Interviewer: What is the target, and where does the binder sit?

Designer: It is a putative four and a half LIM domains protein from Entamoeba. A 63-residue minibinder is modelled along one of its exposed strands and against a nearby acidic loop.

Interviewer: The target sequence is: MSLECSGCHKLFKELNSGLKGTSWCDECFNYKQCAKCGNPITRNMVIVKTFEGKDYHAECFKCVACKTRIKKEPIVYDGKFYCQECGEPCGGCGKPIGMSFLEVFGKKWHEGCVKCVKCNRQIGDEQFYEEDGKPICAVCVDYDN

The starting binder is: GPPNYATLRVPSPKGYTLTFPYDPRRRVYRVILRRRDGSETVLEIRDRREFRRVMAMLRRRAQ

Predicted structure:
Amino acid sequence: MSLECSGCHKLFKELNSGLKGTSWCDECFNYKQCAKCGNPITRNMVIVKTFEGKDYHAECFKCVACKTRIKKEPIVYDGKFYCQECGEPCGGCGKPIGMSFLEVFGKKWHEGCVKCVKCNRQIGDEQFYEEDGKPICAVCVDYDN
Amino acid sequence: GPPNYATLRVPSPKGYTLTFPYDPRRRVYRVILRRRDGSETVLEIRDRREFRRVMAMLRRRAQ
Repeated sequence: MSLECSGCHKLFKELNSGLKGTSWCDECFNYKQCAKCGNPITRNMVIVKTFEGKDYHAECFKCVACKTRIKKEPIVYDGKFYCQECGEPCGGCGKPIGMSFLEVFGKKWHEGCVKCVKCNRQIGDEQFYEEDGKPICAVCVDYDN
Repeated sequence: GPPNYATLRVPSPKGYTLTFPYDPRRRVYRVILRRRDGSETVLEIRDRREFRRVMAMLRRRAQ
């Protein structure tokens, strides 16, 4: 009875158990492990990412926002990987911007982060004013005392 | 200083980008769909409620 290795697809009498129902020969099992999913990275894999001393499958090295493989260096926030575009800081909260955003004052902002600095109401599609890079709604700019 | 208006940008995994400039100074709202080949479709909407309805529909379709 022969078993197929999940990595090299060769047949063996015995295999090491991996995660999520995978099975691995000794060579594949002991070479490298993906820091994201925990399964082996085999020698025959062409595209392997290494970041901060850890190895990753290309499919495990993805932006958490857009799910696209990260080809360049990731932006890391709160232990999560973002591509350079999705990882840009929000002008309001400083967190990764993600896929959808408002362009305000030359920066990208989450929709919910474009709030009046005085009254904290979300501005939405209404006109607003700028003070020191922050939005002020029309009501509050007139009530400045 | 002069008033500001935001511009909403929504890239789609279907290969286009929606842009909603919120500037009503031209007395219209605009919806811009830009494809990967650089071509654009522009819709002008005069009614704010209709603009918001079209925006919501197109954002749902973009996903």

What are the comparisons based on?

Designer: Every structure and effect comes from a computed assessment of the interface, not from measurement. Each variant is made from, and compared with, the best design so far, the incumbent.

Interviewer: Take M55R. Met55, in the binder's helix, has no lasting contact with the target.

Designer: The replacement is expected to help, and it is kept. Arg55 forms a salt bridge with target Asp125, so the gain probably comes from bringing positive charge to the acidic loop.

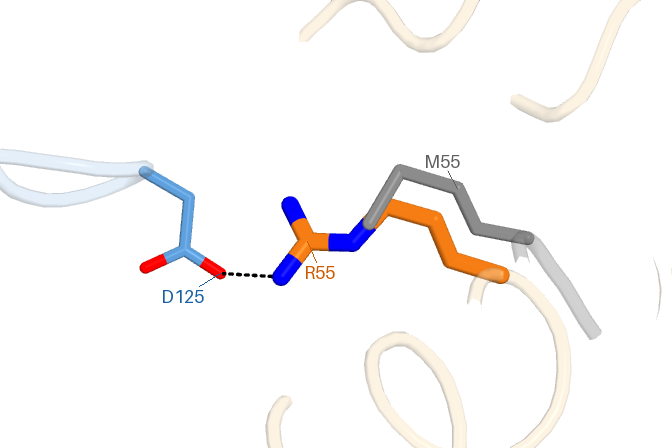
M55R beside target Asp125, with the old side chain gray, the new one orange and the target blue. In every panel, a dashed line is a polar contact in that particular model; the text counts only contacts that most of the models share.

Interviewer: Leu8, on the binder's first strand, rests against target Leu102 and Glu111. What does L8I do?

Designer: That variant is far less likely to bind, by the model, so Leu8 stays. The binder can no longer be placed reliably. Isoleucine branches right beside the backbone, a shape that may fit poorly here.

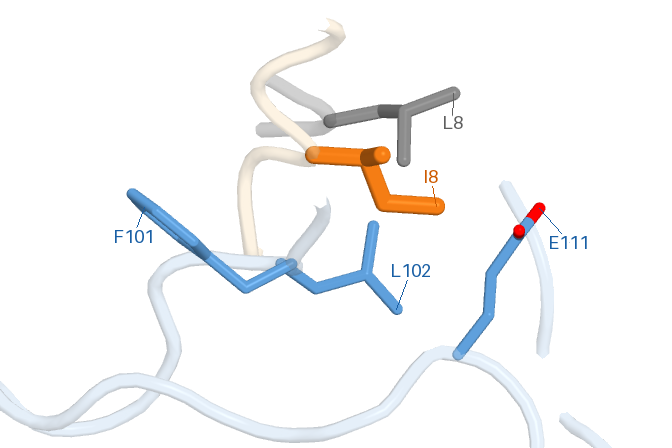
L8I overlaid on the earlier design's pose, with target Phe101, Leu102 and Glu111.

Interviewer: And T41D? Thr41, on the binder's fourth strand, has no consistent target partner.

Designer: The prediction hardly moves, and the incumbent stands. Asp41 finds no partner either, presumably because it lies away from the interface.

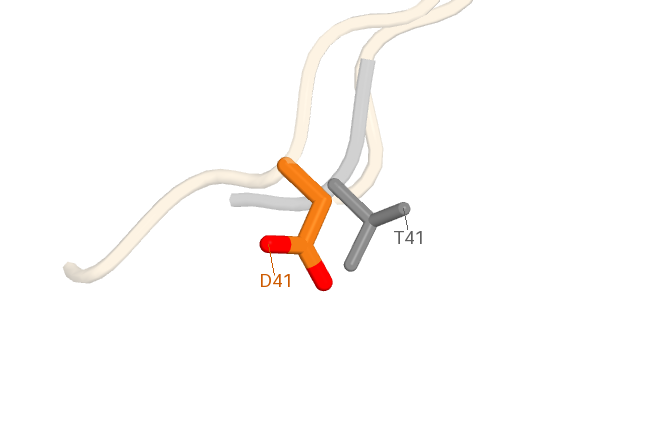
T41D, with no target residue near enough to draw.

Interviewer: R59D changes a helix arginine that forms a salt bridge with target Glu111.

Designer: It is computed to be strongly unfavorable and is dropped. No dependable arrangement of the complex emerges. A likely cause is that a long, positive partner for Glu111 becomes a short, negative one.

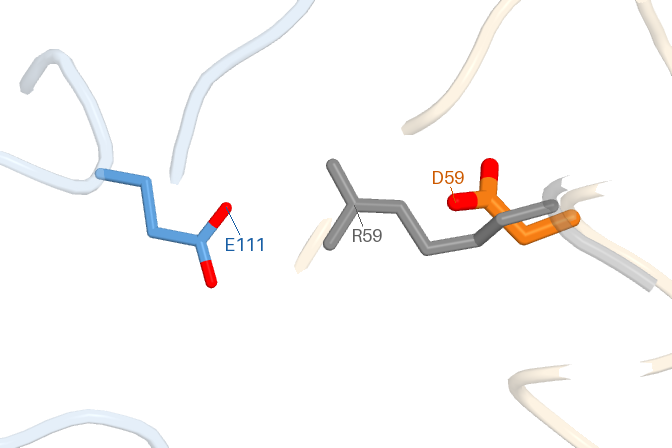
R59D with target Glu111.

Interviewer: What about R55E, where the binder's arginine pairs with target Asp125?

Designer: This is expected to hurt badly, so Arg55 remains. The binder's placement becomes uncertain. With arginine ahead of methionine and glutamate far behind arginine, the position appears to want positive charge.

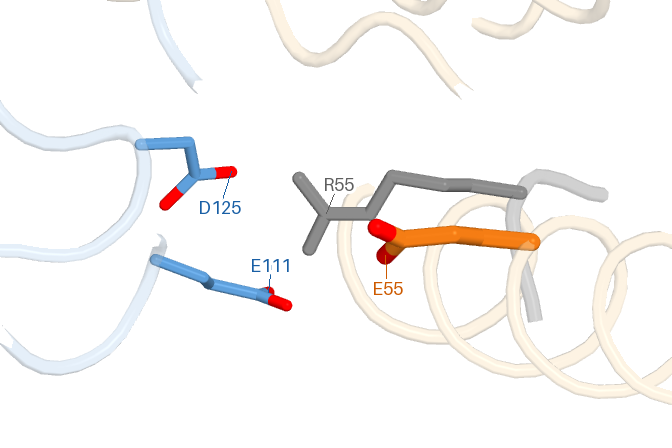
R55E with target Glu111 and Asp125.

Interviewer: In the incumbent's first strand, Arg9 lies against target Phe101, and their backbones share a hydrogen bond. How does R9Y fare?

Designer: By the model, it is far more likely to bind, and it becomes the incumbent. Tyr9 keeps those contacts while also touching target Glu103 and hydrogen bonding to it. The ring plausibly covers the strand's surface while presenting a polar tip to the acid.

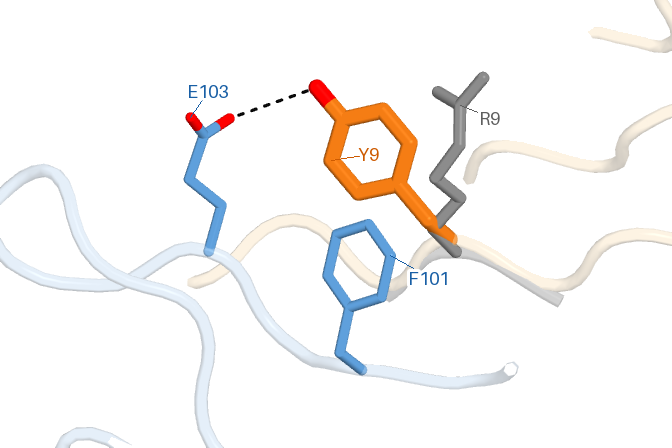
R9Y with target Phe101 and Glu103.

Interviewer: Binder Tyr5, in the N-terminal loop, touches target Gln127 and hydrogen bonds to it. What happens with Y5F?

Designer: It is computed to be about neutral, and Tyr5 is retained. Phe5 loses the hydrogen bond but lies against target Glu126 and Gln127. Either that bond matters little or the new contact offsets it.

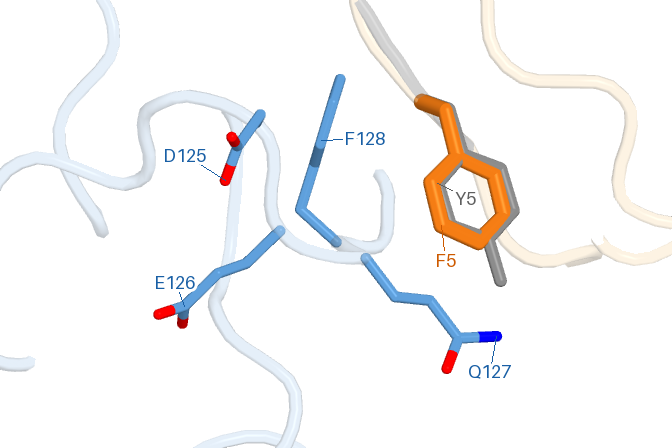
Y5F with target Asp125, Glu126, Gln127 and Phe128.

Interviewer: Next door is N4Y. Asn4 touches target Phe128 and hydrogen bonds to its backbone through both main chain and side chain.

Designer: The replacement is computed to be favorable and carries forward. Tyr4 preserves the main-chain bond and nestles among target Phe105, Phe128, Tyr129 and Glu130. Broader contact with this largely aromatic patch seems to outweigh the lost side-chain bond.

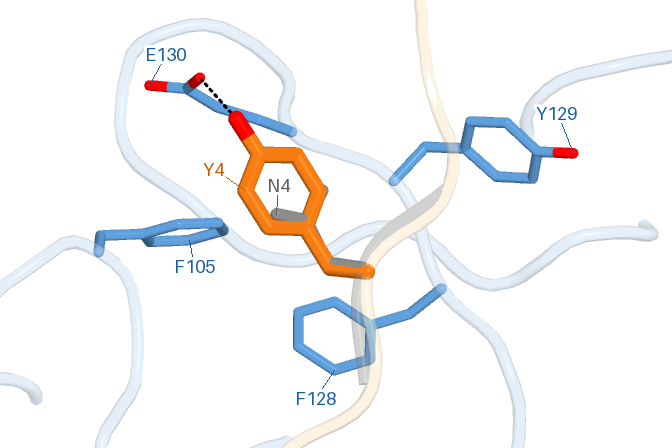
N4Y with target Phe105, Phe128, Tyr129 and Glu130.

Interviewer: Binder Tyr9 now engages target Phe101 and Glu103. What does Y9L give?

Designer: Leucine is expected to hurt, so tyrosine stays. Leu9 still touches both residues and keeps the backbone bond, but it cannot hydrogen bond to Glu103. That suggests hydrophobic contact alone falls short, though the roles of ring and hydroxyl aren't separated.

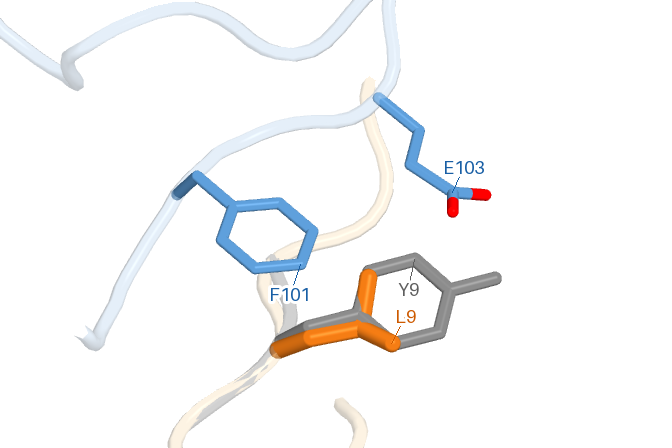
Y9L with target Phe101 and Glu103.

Interviewer: In the binder's helix, Arg52 makes salt bridges to target Asp125 and Glu126. And R52E?

Designer: The model makes this variant less likely to bind, and it is set aside. Glu52 puts a negative charge near Asp125, probably turning attraction into repulsion.

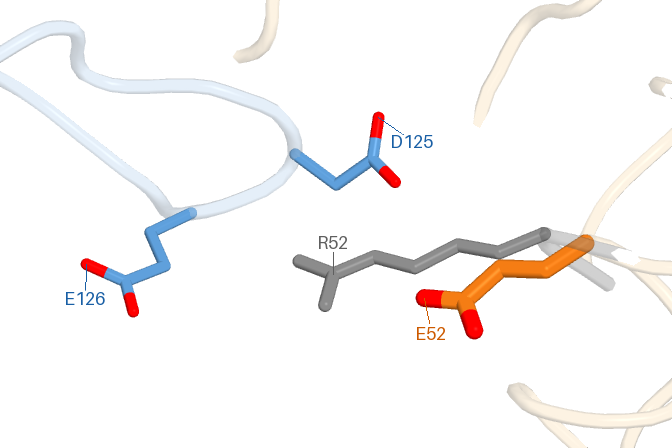
R52E with target Asp125 and Glu126.

Interviewer: Its neighbor Phe51 only grazes target Asp125. What is the effect of F51N?

Designer: It is computed to be unfavorable, leaving the incumbent in place. Asn51 also just brushes Asp125, but binder Arg55 loses its salt bridge to that residue, while binder Arg48 settles against it. The phenylalanine may help position the helix and its arginines.

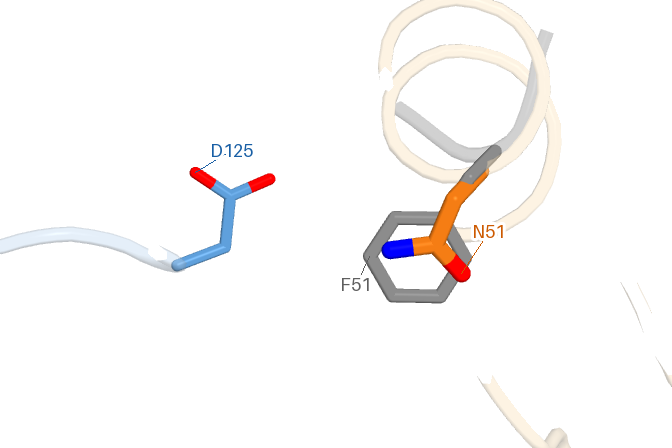
F51N with target Asp125.

Interviewer: Return to binder Leu8, against target Leu102 and Glu111. How about L8M?

Designer: No real change is expected, and leucine is kept. Met8 touches the same residues. Like leucine, it is hydrophobic and unbranched beside the backbone, which may explain why it is tolerated where isoleucine isn't.

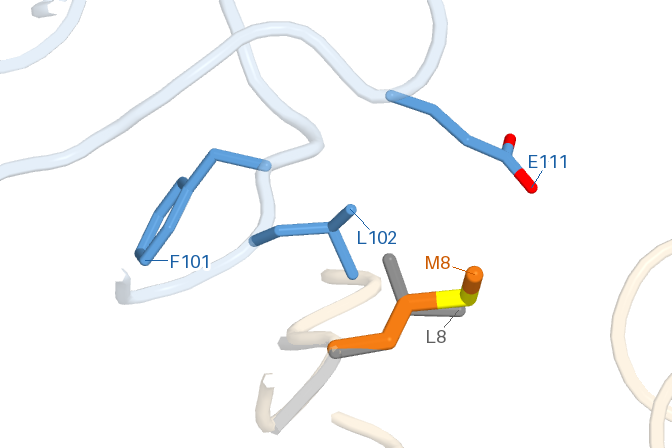
L8M with target Phe101, Leu102 and Glu111.

Interviewer: Further along that binder strand, Pro11 contacts target Met99 and Ser100. What comes of P11R?

Designer: It is expected to help, giving a new incumbent. Arg11 lies against target Glu85 and forms a salt bridge with it. It also hydrogen bonds to the backbone of target Gly98 and pairs backbone to backbone with Met99. Both the charge and the backbone NH, which proline lacks, may contribute.

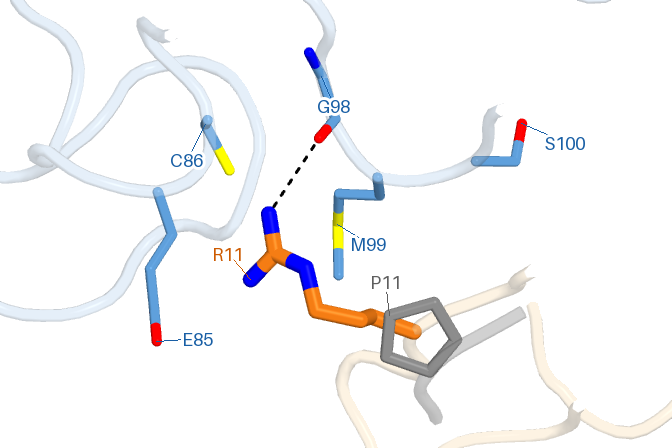
P11R with target Glu85, Cys86, Gly98, Met99 and Ser100.

Interviewer: Arg48, in the binder's helix, has salt bridges to target Asp125 and Glu126. What does R48M do?

Designer: Binding is about as likely as before, by the model, so the incumbent holds. Met48 makes no persistent target contact, suggesting those bridges add little.

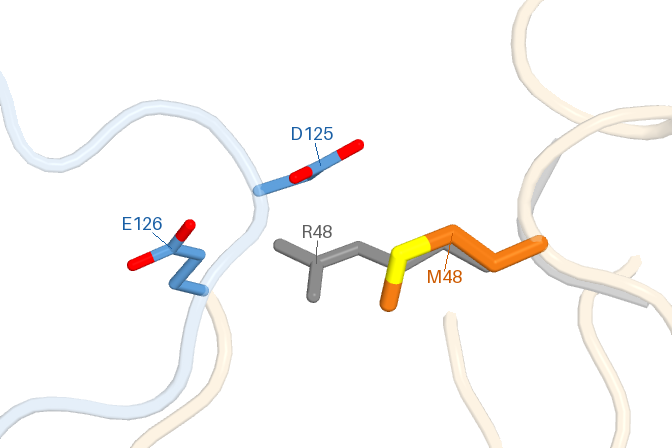
R48M with target Asp125 and Glu126.

Interviewer: And R48T, replacing the same bridging arginine?

Designer: Again the computed effect is about neutral, and Arg48 stays. Thr48 has no steady partner on the target. Perhaps binder Arg52 and Arg55 already satisfy the acidic loop.

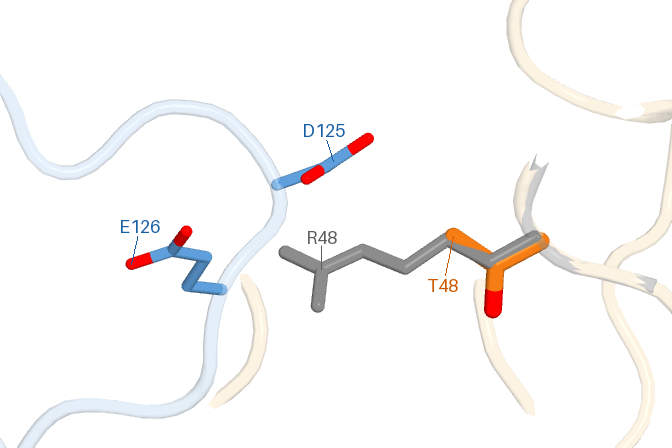
R48T with target Asp125 and Glu126.

Interviewer: What about L8K, at the binder leucine touching target Leu102 and Glu111?

Designer: Lysine is expected to hurt and isn't adopted. Lys8 still touches Leu102 and gains a salt bridge with Glu111, but binder Val10 loses contact with target Ser100. The bridge apparently doesn't repay putting a charge in a spot suited to a hydrophobic side chain.

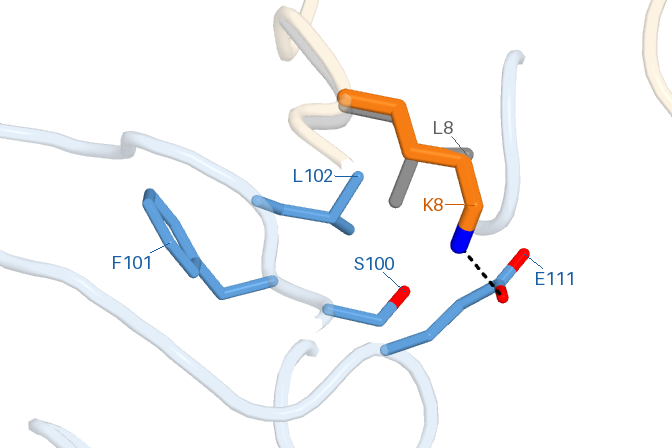
L8K with target Ser100, Phe101, Leu102 and Glu111.

Interviewer: Which design comes out best overall?

Designer: The one carrying M55R, R9Y, N4Y and P11R. By the model, it is far more likely to bind than the start, and its interface is confidently predicted.

Its sequence is: GPPYYATLYVRSPKGYTLTFPYDPRRRVYRVILRRRDGSETVLEIRDRREFRRVRAMLRRRAQ

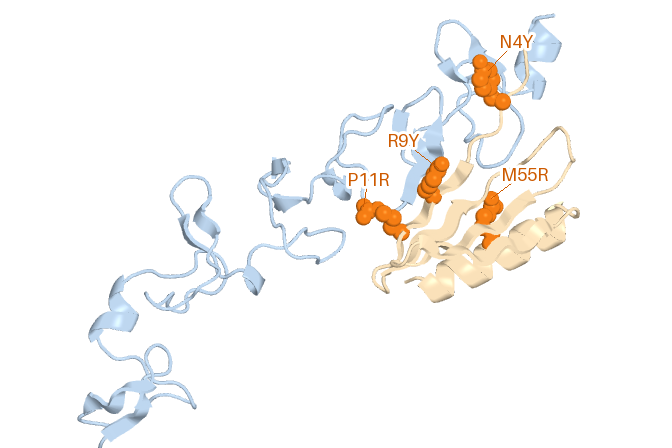
The final complex, with the target pale blue, the binder pale orange and side chains that differ from the start as orange spheres.

Interviewer: So what does this target want from a binder?

Designer: The predictions favor a binder strand whose backbone, at positions 7, 9 and 11, pairs with target Glu103, Phe101 and Met99. Along it, they prefer leucine or methionine at 8, tyrosine at 9 and arginine at 11, reaching target Glu85. In the preceding loop, tyrosine at 4 suits the target's aromatic patch.

On the binder's helix, they favor arginines at 52 and 55 for the acidic loop and at 59 for target Glu111, with Phe51 as a likely support. Binder positions 5, 41 and 48 tolerate the replacements tried. The predictions argue against acids at 52, 55 or 59, isoleucine or lysine at 8, leucine at 9 and asparagine at 51.